Designing a minibinder against the ribonuclease VapC

The target is the ribonuclease VapC from Oxalobacteraceae, possibly one domain of it.

Target sequence: MALILFDTNIFIDMLNGVHAATVELGHYDEPAISVITYMELRSGEISHPSDKPILDAVLSEFTVLQLDPQIVEYSIAIRGSGLVTPPKIKLPDAIIAATALSYGIPLVTRNTRDFTSARIAIHVPYDYDSNTGTTSNIQAPYSVPTTAGDPPLPRIP

Starting binder sequence: MPSPSFEELAEELIKKVRRYEDSKDPSILRKVRFLLRVLRARAGPRFIRRLERAFDERGYDFRYYLPRR

Structure prediction before any mutation:
């Protein structure tokens, strides 16, 4: 099983009690996050200390992927492209996309718009309506495409 | 704002335990242990004792799935 990269928003959903997020985070044998996501989650514990034992439980099996020169160069390219051609991508998101690109792995996220210019596979596990607090369009977990030689699918509609 | 009930997560957990007991697929075991760690952190000791009883009633070894820390 190859690594699979999770965006920060899936963890935030789990912390807010979104069941679909919890199931998704526990599905994969090789779950990973960017060091940027790790820093965002752990810094959030300062203002929400009750998150710490939950994050400890979830992250115990996650690989934390560090920055390296290739990820840095990809981040520069992705961030810079977004500054010229909308939509703009925030530097943390550019680093997350660059990490997925560098490892050749899919990104699990709710936010497809932020990553449309990156050439990475996107898996959207559910839609979330922040106004009503409800999920919809629950998707099966990501799987490697069954067609021989095909790259991972970008997103299941 | 709806949140999933711990009962819904527990139902998913029991389903996965049943599948693991039948298949011995290590990826299912990982998911079971993940859900148990999350339930211990979020639902607290009373709910965990209910789960332990549910495992005992079904003949599953609870401590195999949720070892002491």
């Amino acid at each position: 099983m190859a690594l699979i990269l999770f965006d920060t928003n899936i963890f935030i959903d789990m912390l807010n009690g979104v069941h679909a997020a919890t199931v998704e985070l526990g599905h994969y044998d090789e779950p990973a996050i960017s060091v940027i996501t790790y820093m965002e989650l752990r810094s959030g514990e300062i203002s929400h200390p009750s998150d710490k034992p939950i994050l400890d439980a979830v992250l115990s099996e996650f690989t934390v992927l560090q920055l390296d020169p290739q990820i840095v160069e990809y981040s520069i390219a992705i961030r810079g492209s977004g500054l010229v051609t909308p939509p703009k991508i925030k530097l943390p998101d550019a680093i997350i996309a660059a990490t997925a690109l560098s490892y050749g792995i899919p990104l699990v996220t709710r936010n497809t718009r932020d990553f449309t210019s990156a050439r990475i596979a996107i898996h959207v596990p559910y839609d979330y309506d922040s106004n009503t607090g409800t999920t919809s369009n629950i998707q099966a977990p990501y799987s490697v495409p069954t067609t021989a030689g095909d790259p991972p699918l970008p997103r299941i509609p | 704002m709806p949140s999933p009930s711990f009962e819904e997560l527990a139902e998913e957990l029991i389903k996965k335990v049943r599948r693991y007991e039948d298949s011995k697929d290590p990826s299912i075991l990982r998911k079971v242990r993940f859900l148990l760690r999350v339930l211990r952190a979020r639902a607290g000791p009373r709910f965990i004792r209910r789960l332990e009883r549910a495992f005992d009633e079904r003949g599953y070894d609870f401590r195999y799935y949720l070892p002491r820390r």

Structures and outcomes alike are computed, not measured: each is a prediction that rests on a model's own view of the interface.

If you make proline 4 to lysine and arginine 42 to tryptophan in this binder, predicted binding to the target goes up. The starting design has no pose the model trusts, so there are no earlier contacts to compare. In the variant, Trp42, on the binder's second helix, lies against Met14, Leu15 and Ile54 of the target, while Lys4, on the first helix, finds no lasting partner. A broad aromatic side chain probably suits that greasy patch. Both mutations are kept in the new template.

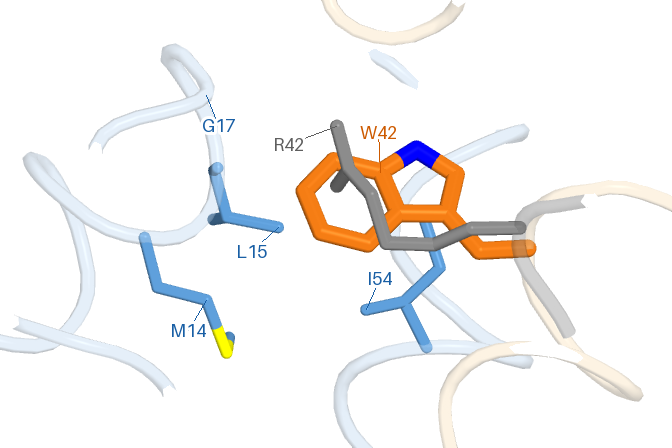
Close-up of arginine 42 to tryptophan, with the old side chain in gray, the new one in orange and the target's Met14, Leu15, Gly17 and Ile54 in blue. In every panel, a dashed line is a polar contact in that particular model; the text goes by what most predictions agree on, which may be fewer bonds.

Next come serine 5 to glycine and glutamate 8 to aspartate, both on the first helix; this variant is predicted to bind about on par with the template. Ser5 had no lasting contact, whereas the backbone of Gly5 hydrogen-bonds to the target's His19. Glu8 had only grazed His19, and the shorter Asp8 loses even that. The small gain and small loss may roughly cancel. The template stays as it was.

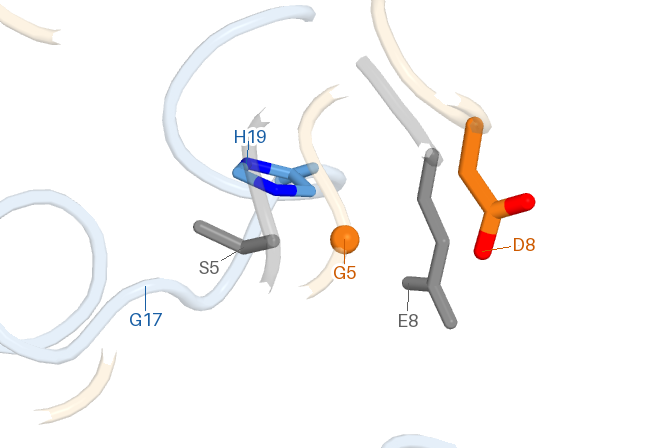
Close-up of serine 5 to glycine and glutamate 8 to aspartate, with the target's Gly17 and His19.

Predicted effect on affinity of glutamate 8 to glutamine plus lysine 31 to arginine: strongly detrimental. In the template, Lys31 on the second helix hydrogen-bonds to the target's His27 and rests against it, while Glu8 only grazes His19. The variant has no reliable pose, so its new contacts can't be read. Arginine keeps lysine's positive charge, and the old contacts alone don't explain so large a fall. The template is unchanged.

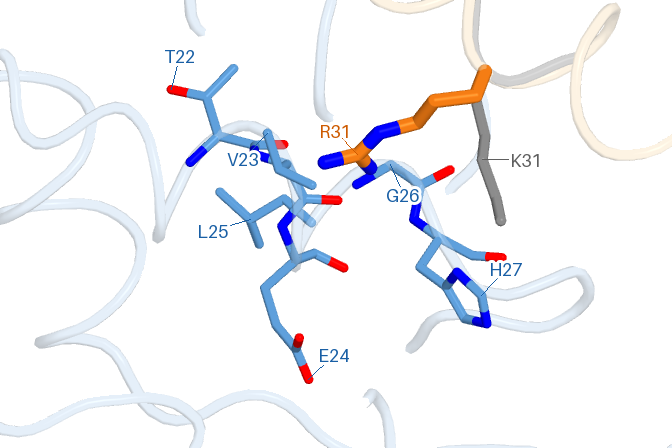
Close-up of lysine 31 to arginine, laid onto the earlier design's pose, with the target's Thr22 to His27.

Predicted binding of this binder to the target, given proline 2 to aspartate and leucine 35 to serine, drops. Pro2, in the loop before the first helix, had lightly touched the target's Leu15; Leu35, on the second helix, had lightly touched Thr22. Both replacements are more polar, which may suit these spots less, but the original contacts are faint and the variant's pose is uncertain. The template carries on without them.

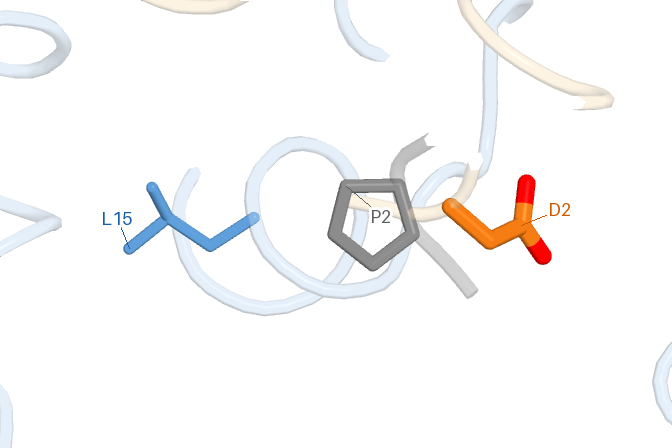
Close-up of proline 2 to aspartate, laid onto the earlier design's pose, with the target's Leu15.

It seems that methionine 1 to phenylalanine and phenylalanine 34 to aspartate, when placed together in the template, are highly unfavorable to predicted binding. Met1, at the start of the chain, had no lasting contact. Phe34, on the second helix, had sat against the target's Thr22, Leu25, Gly26 and Val58. A charged aspartate is probably a poor match for that largely nonpolar surface, though the variant has no trustworthy pose to show where it goes. The template stands.

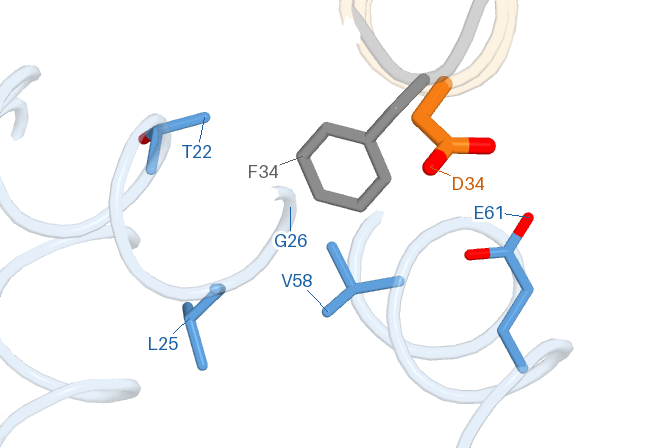
Close-up of phenylalanine 34 to aspartate, laid onto the earlier design's pose, with the target's Thr22, Leu25, Gly26, Val58 and Glu61.

Honestly, the triple mutant with leucine 9 to phenylalanine, phenylalanine 34 to leucine and arginine 37 to glutamine looks like a big step backward in the predictions. Leu9 had rested on the target's His19, Phe34 on Thr22, Leu25, Gly26 and Val58, and Arg37 had formed a salt bridge with Glu61. Leucine at 34 is still greasy but smaller and not aromatic, so it may fill the site less well. With three changes and no dependable pose, the blame can't be divided. The template is retained.

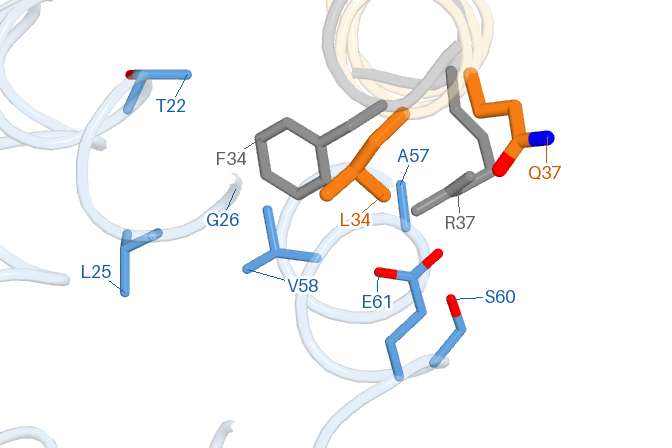
Close-up of phenylalanine 34 to leucine and arginine 37 to glutamine, laid onto the earlier design's pose, with the target's Thr22, Leu25, Gly26, Ala57, Val58, Ser60 and Glu61.

If you make glutamate 8 to arginine and tryptophan 42 to glycine in this binder, predicted binding to the target goes up. Arg8 now lies along the target's His19, which Glu8 had only grazed, and the binder's Glu12 joins it there. Gly42 gives up Trp42's contacts with Met14 and Leu15 and merely brushes Ile54, but the binder's Met1 now covers Leu15 and Ile54. Another nonpolar side chain thus seems able to serve much of the same patch. This pair becomes part of the template.

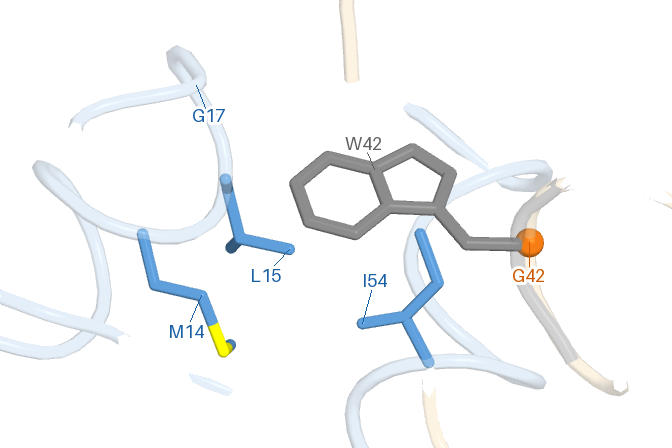
Close-up of tryptophan 42 to glycine, with the target's Met14, Leu15, Gly17 and Ile54.

With lysine 4 to alanine, lysine 31 to arginine and tyrosine 60 to phenylalanine, the variant is predicted to be a tighter binder than the template. Positions 4 and 60 lack lasting contacts before and after. Lys31 had rested on the target's His27; Arg31 does too, and its side chain adds hydrogen bonds to His27 and to that residue's backbone. Arginine's larger capacity for hydrogen bonding may help in this setting, though the same swap fared badly alongside glutamine 8. All three mutations enter the template.

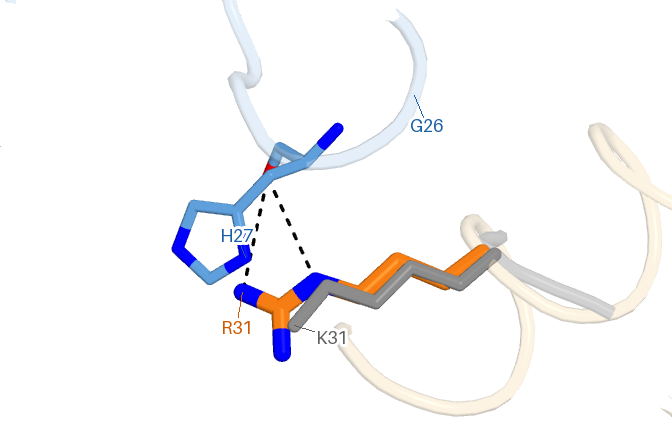
Close-up of lysine 31 to arginine, with the target's Gly26 and His27.

Predicted effect on affinity of methionine 1 to tryptophan, arginine 30 to asparagine and arginine 31 to serine: strongly detrimental. The binder shifts on the target. Met1 had covered Met14, Leu15 and Ile54; Trp1 instead lands on Thr8, Ile12, Glu40, Leu41, Gly44 and His48. Arg30, on the second helix, had a salt bridge with the target's Asp29 and hydrogen bonds to the backbone of Gly26, His27 and Tyr28, but Asn30 only grazes Gly26 and His27. Ser31 swaps His27 for Thr22 and Val23. Losing positive charge beside Asp29 probably hurts, but the three effects are entangled. The template remains.

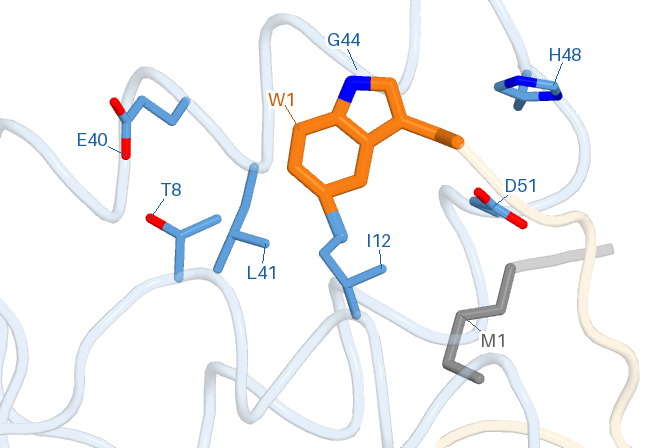
Close-up of methionine 1 to tryptophan, with the old binder laid onto the new pose and the target's Thr8, Ile12, Glu40, Leu41, Gly44, His48 and Asp51.

Predicted binding of this binder to the target, given arginine 8 to tryptophan and arginine 37 to methionine, drops sharply. Trp8 actually gains on paper, hydrogen-bonding to the target's His19 and also resting on Val23. Met37 touches Ala57, Val58 and Glu61 but loses Arg37's salt bridge with Glu61 and its hydrogen bond to the backbone of Ala57. Elsewhere the binder's Met1, Ser5 and Glu12 lose contacts with Leu15, Gly17 and His19. These scattered losses may contribute, but they don't clearly explain the size of the fall. The template holds.

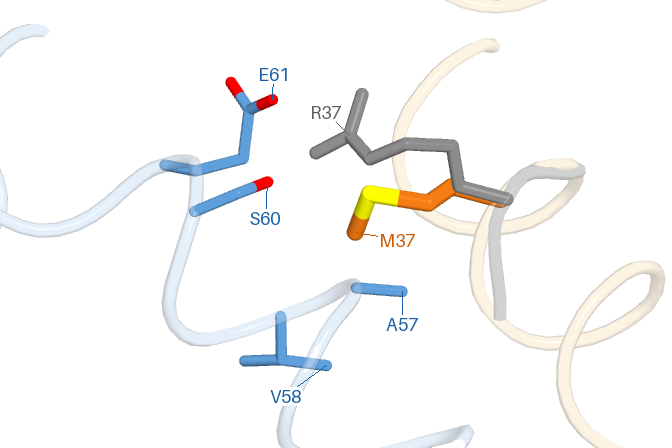
Close-up of arginine 37 to methionine, with the target's Ala57, Val58, Ser60 and Glu61.

It seems that glutamate 12 to threonine and arginine 37 to histidine, when placed together in the template, are highly unfavorable to predicted binding. Glu12, on the first helix, had rested on the target's His19, and Arg37 had engaged Glu61 and the backbone of Ala57. The variant has no settled pose, so what replaces those contacts is unknown and neither mutation can be singled out. The template is not altered.

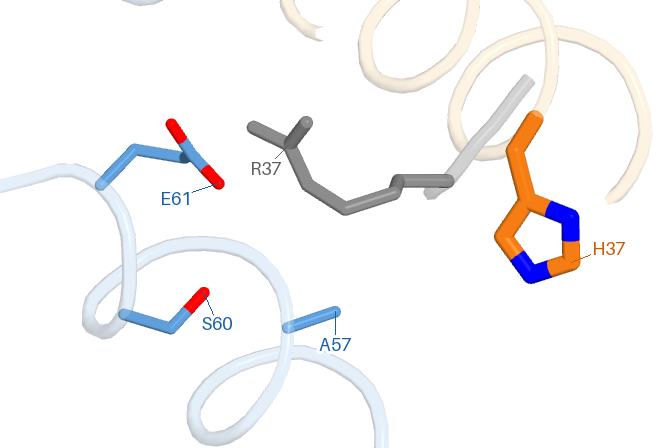
Close-up of arginine 37 to histidine, with the target's Ala57, Ser60 and Glu61.

Honestly, the mutant with serine 5 to asparagine, phenylalanine 34 to histidine and alanine 41 to asparagine looks like a big step backward in the predictions. Ser5 had touched the target's Gly17, Phe34 had covered Thr22, Leu25, Gly26 and Val58, and Ala41, on the second helix, had sat on Pro53 and Ile54. Histidine is aromatic but more polar than phenylalanine, and asparagine is more polar than alanine, so both may suit their nonpolar neighbors less. The pose is unreliable and the shares can't be separated. The template persists.

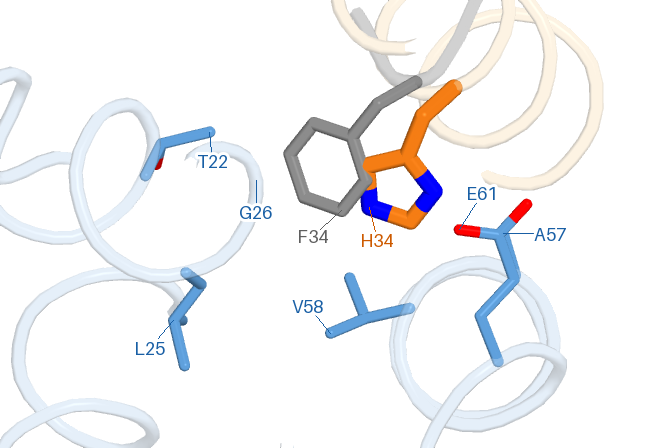
Close-up of phenylalanine 34 to histidine, laid onto the earlier design's pose, with the target's Thr22, Leu25, Gly26, Ala57, Val58 and Glu61.

If you make arginine 30 to histidine, arginine 31 to glutamate and arginine 37 to glycine in this binder, predicted binding to the target goes down. His30 keeps a hydrogen bond to the backbone of the target's Tyr28 but loses the salt bridge with Asp29. Glu31 still hydrogen-bonds to His27, though no longer to its backbone, and Gly37 barely reaches Ala57. The binder's Val38 gains Thr22. Histidine, often uncharged, is probably a weaker partner for Asp29 than arginine, but the other changes cloud the picture. The template is kept.

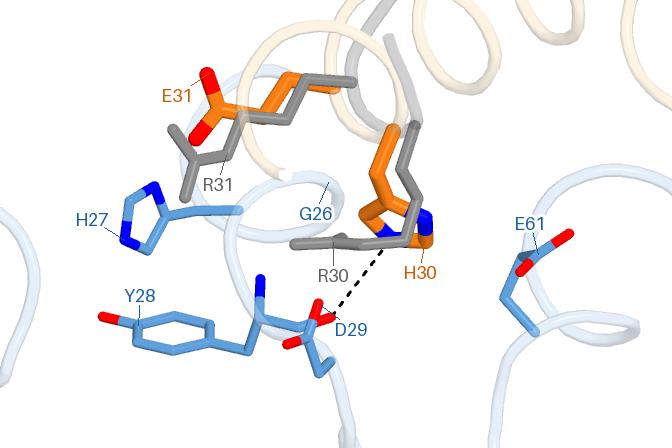
Close-up of arginine 30 to histidine and arginine 31 to glutamate, with the target's Gly26, His27, Tyr28, Asp29 and Glu61.

With arginine 31 to alanine and arginine 37 to leucine, the variant is predicted to bind about on par with the template. Ala31 gives up His27 and just touches Gly26; Leu37 loses the salt bridge but still rests on the target's Ala57 and Glu61. The binder's Arg30 loses hydrogen bonds to the backbone of Gly26 and His27, and Glu12 loses His19. In return, Lys16 reaches Val23 and Val38 reaches Thr22. New nonpolar contact may offset the lost polar contact. The template does not change.

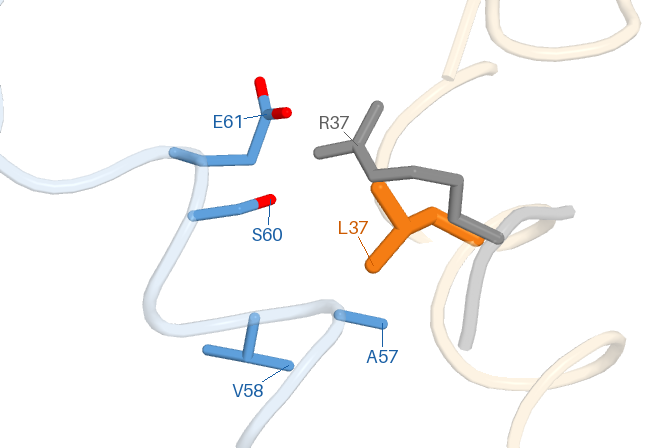
Close-up of arginine 37 to leucine, with the target's Ala57, Val58, Ser60 and Glu61.

Predicted effect on affinity of leucine 13 to alanine plus aspartate 22 to arginine: strongly beneficial. Both positions are on the first helix, and neither has a lasting contact with the target before or after. The one noted change is a loss, Arg37's hydrogen bond to the backbone of Ala57. The contacts therefore don't explain the gain, and the pair can't be split. Both mutations join the template.

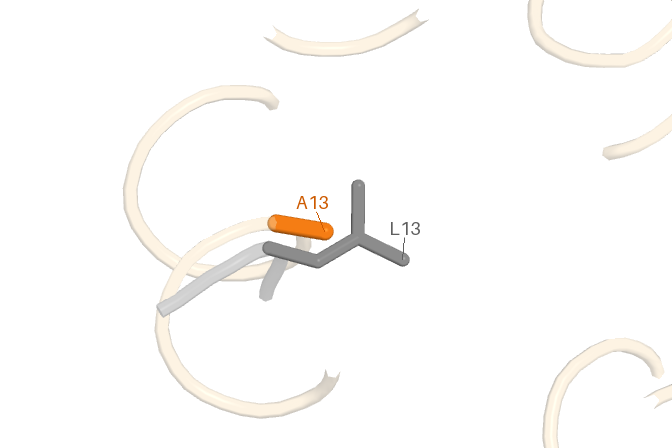
Close-up of leucine 13 to alanine, with no target residue close enough to be drawn.

Predicted binding of this binder to the target, given proline 2 to threonine, glutamate 7 to aspartate and arginine 37 to lysine, drops. Pro2 had rested on the target's Asn16 and Gly17, and Thr2 holds neither. Position 7 has no lasting contact either way. Lys37 keeps the salt bridge with Glu61 but not the closer packing. Met1 trades Ile54 for Gly17, Glu12 trades His19 for Val23, and Phe34 adds Glu61. The loss of Pro2's nonpolar contact may matter, but it isn't isolated. The template stays.

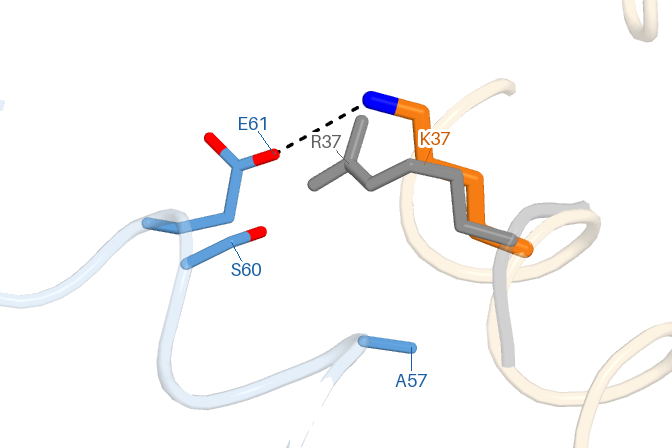
Close-up of arginine 37 to lysine, with the target's Ala57, Ser60 and Glu61.

The overall best is therefore the template carrying alanine 13 and arginine 22, predicted to be far better than the starting design and now with a confident modelled interface.

Final binder sequence: MPSASFERLAEEAIKKVRRYERSKDPSILRRVRFLLRVLRAGAGPRFIRRLERAFDERGFDFRYYLPRR

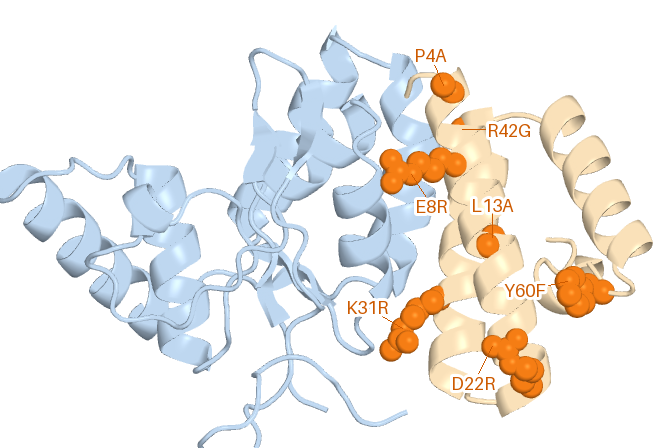
The whole final complex, with the target in pale blue, the binder in pale orange and the side chains that differ from the start as orange spheres.

What this target wants, as far as the predictions go, is a nonpolar core with positive charge around it. They favor phenylalanine at binder position 34, against the target's Thr22, Leu25, Gly26 and Val58: aspartate, leucine and histidine there all came with large losses, though never alone. They favor arginine at 30, facing Asp29, since asparagine and histidine both accompanied losses. Arginine at 37 pairs with Glu61 and is a sensible default, but leucine was tolerated alongside alanine 31, and lysine's salt bridge did not rescue its variant. Arginine at 31 suits His27 without being proven essential.

Near Met14, Leu15 and Ile54, a nonpolar side chain is favored, from Met1 or, in an earlier template, Trp42; small Ala41 fits beside Pro53 and Ile54. Keeping Pro2 by Asn16 and Gly17, and Arg8 and Glu12 by His19, is also the safer choice, though none was tested alone. Avoid putting polar or charged groups at 34, removing the charge at 30, or enlarging Met1 to an aromatic residue, which twice came with a large loss. Finally, alanine 13 and arginine 22 are a reminder that positions away from the interface can matter for reasons the contacts don't show.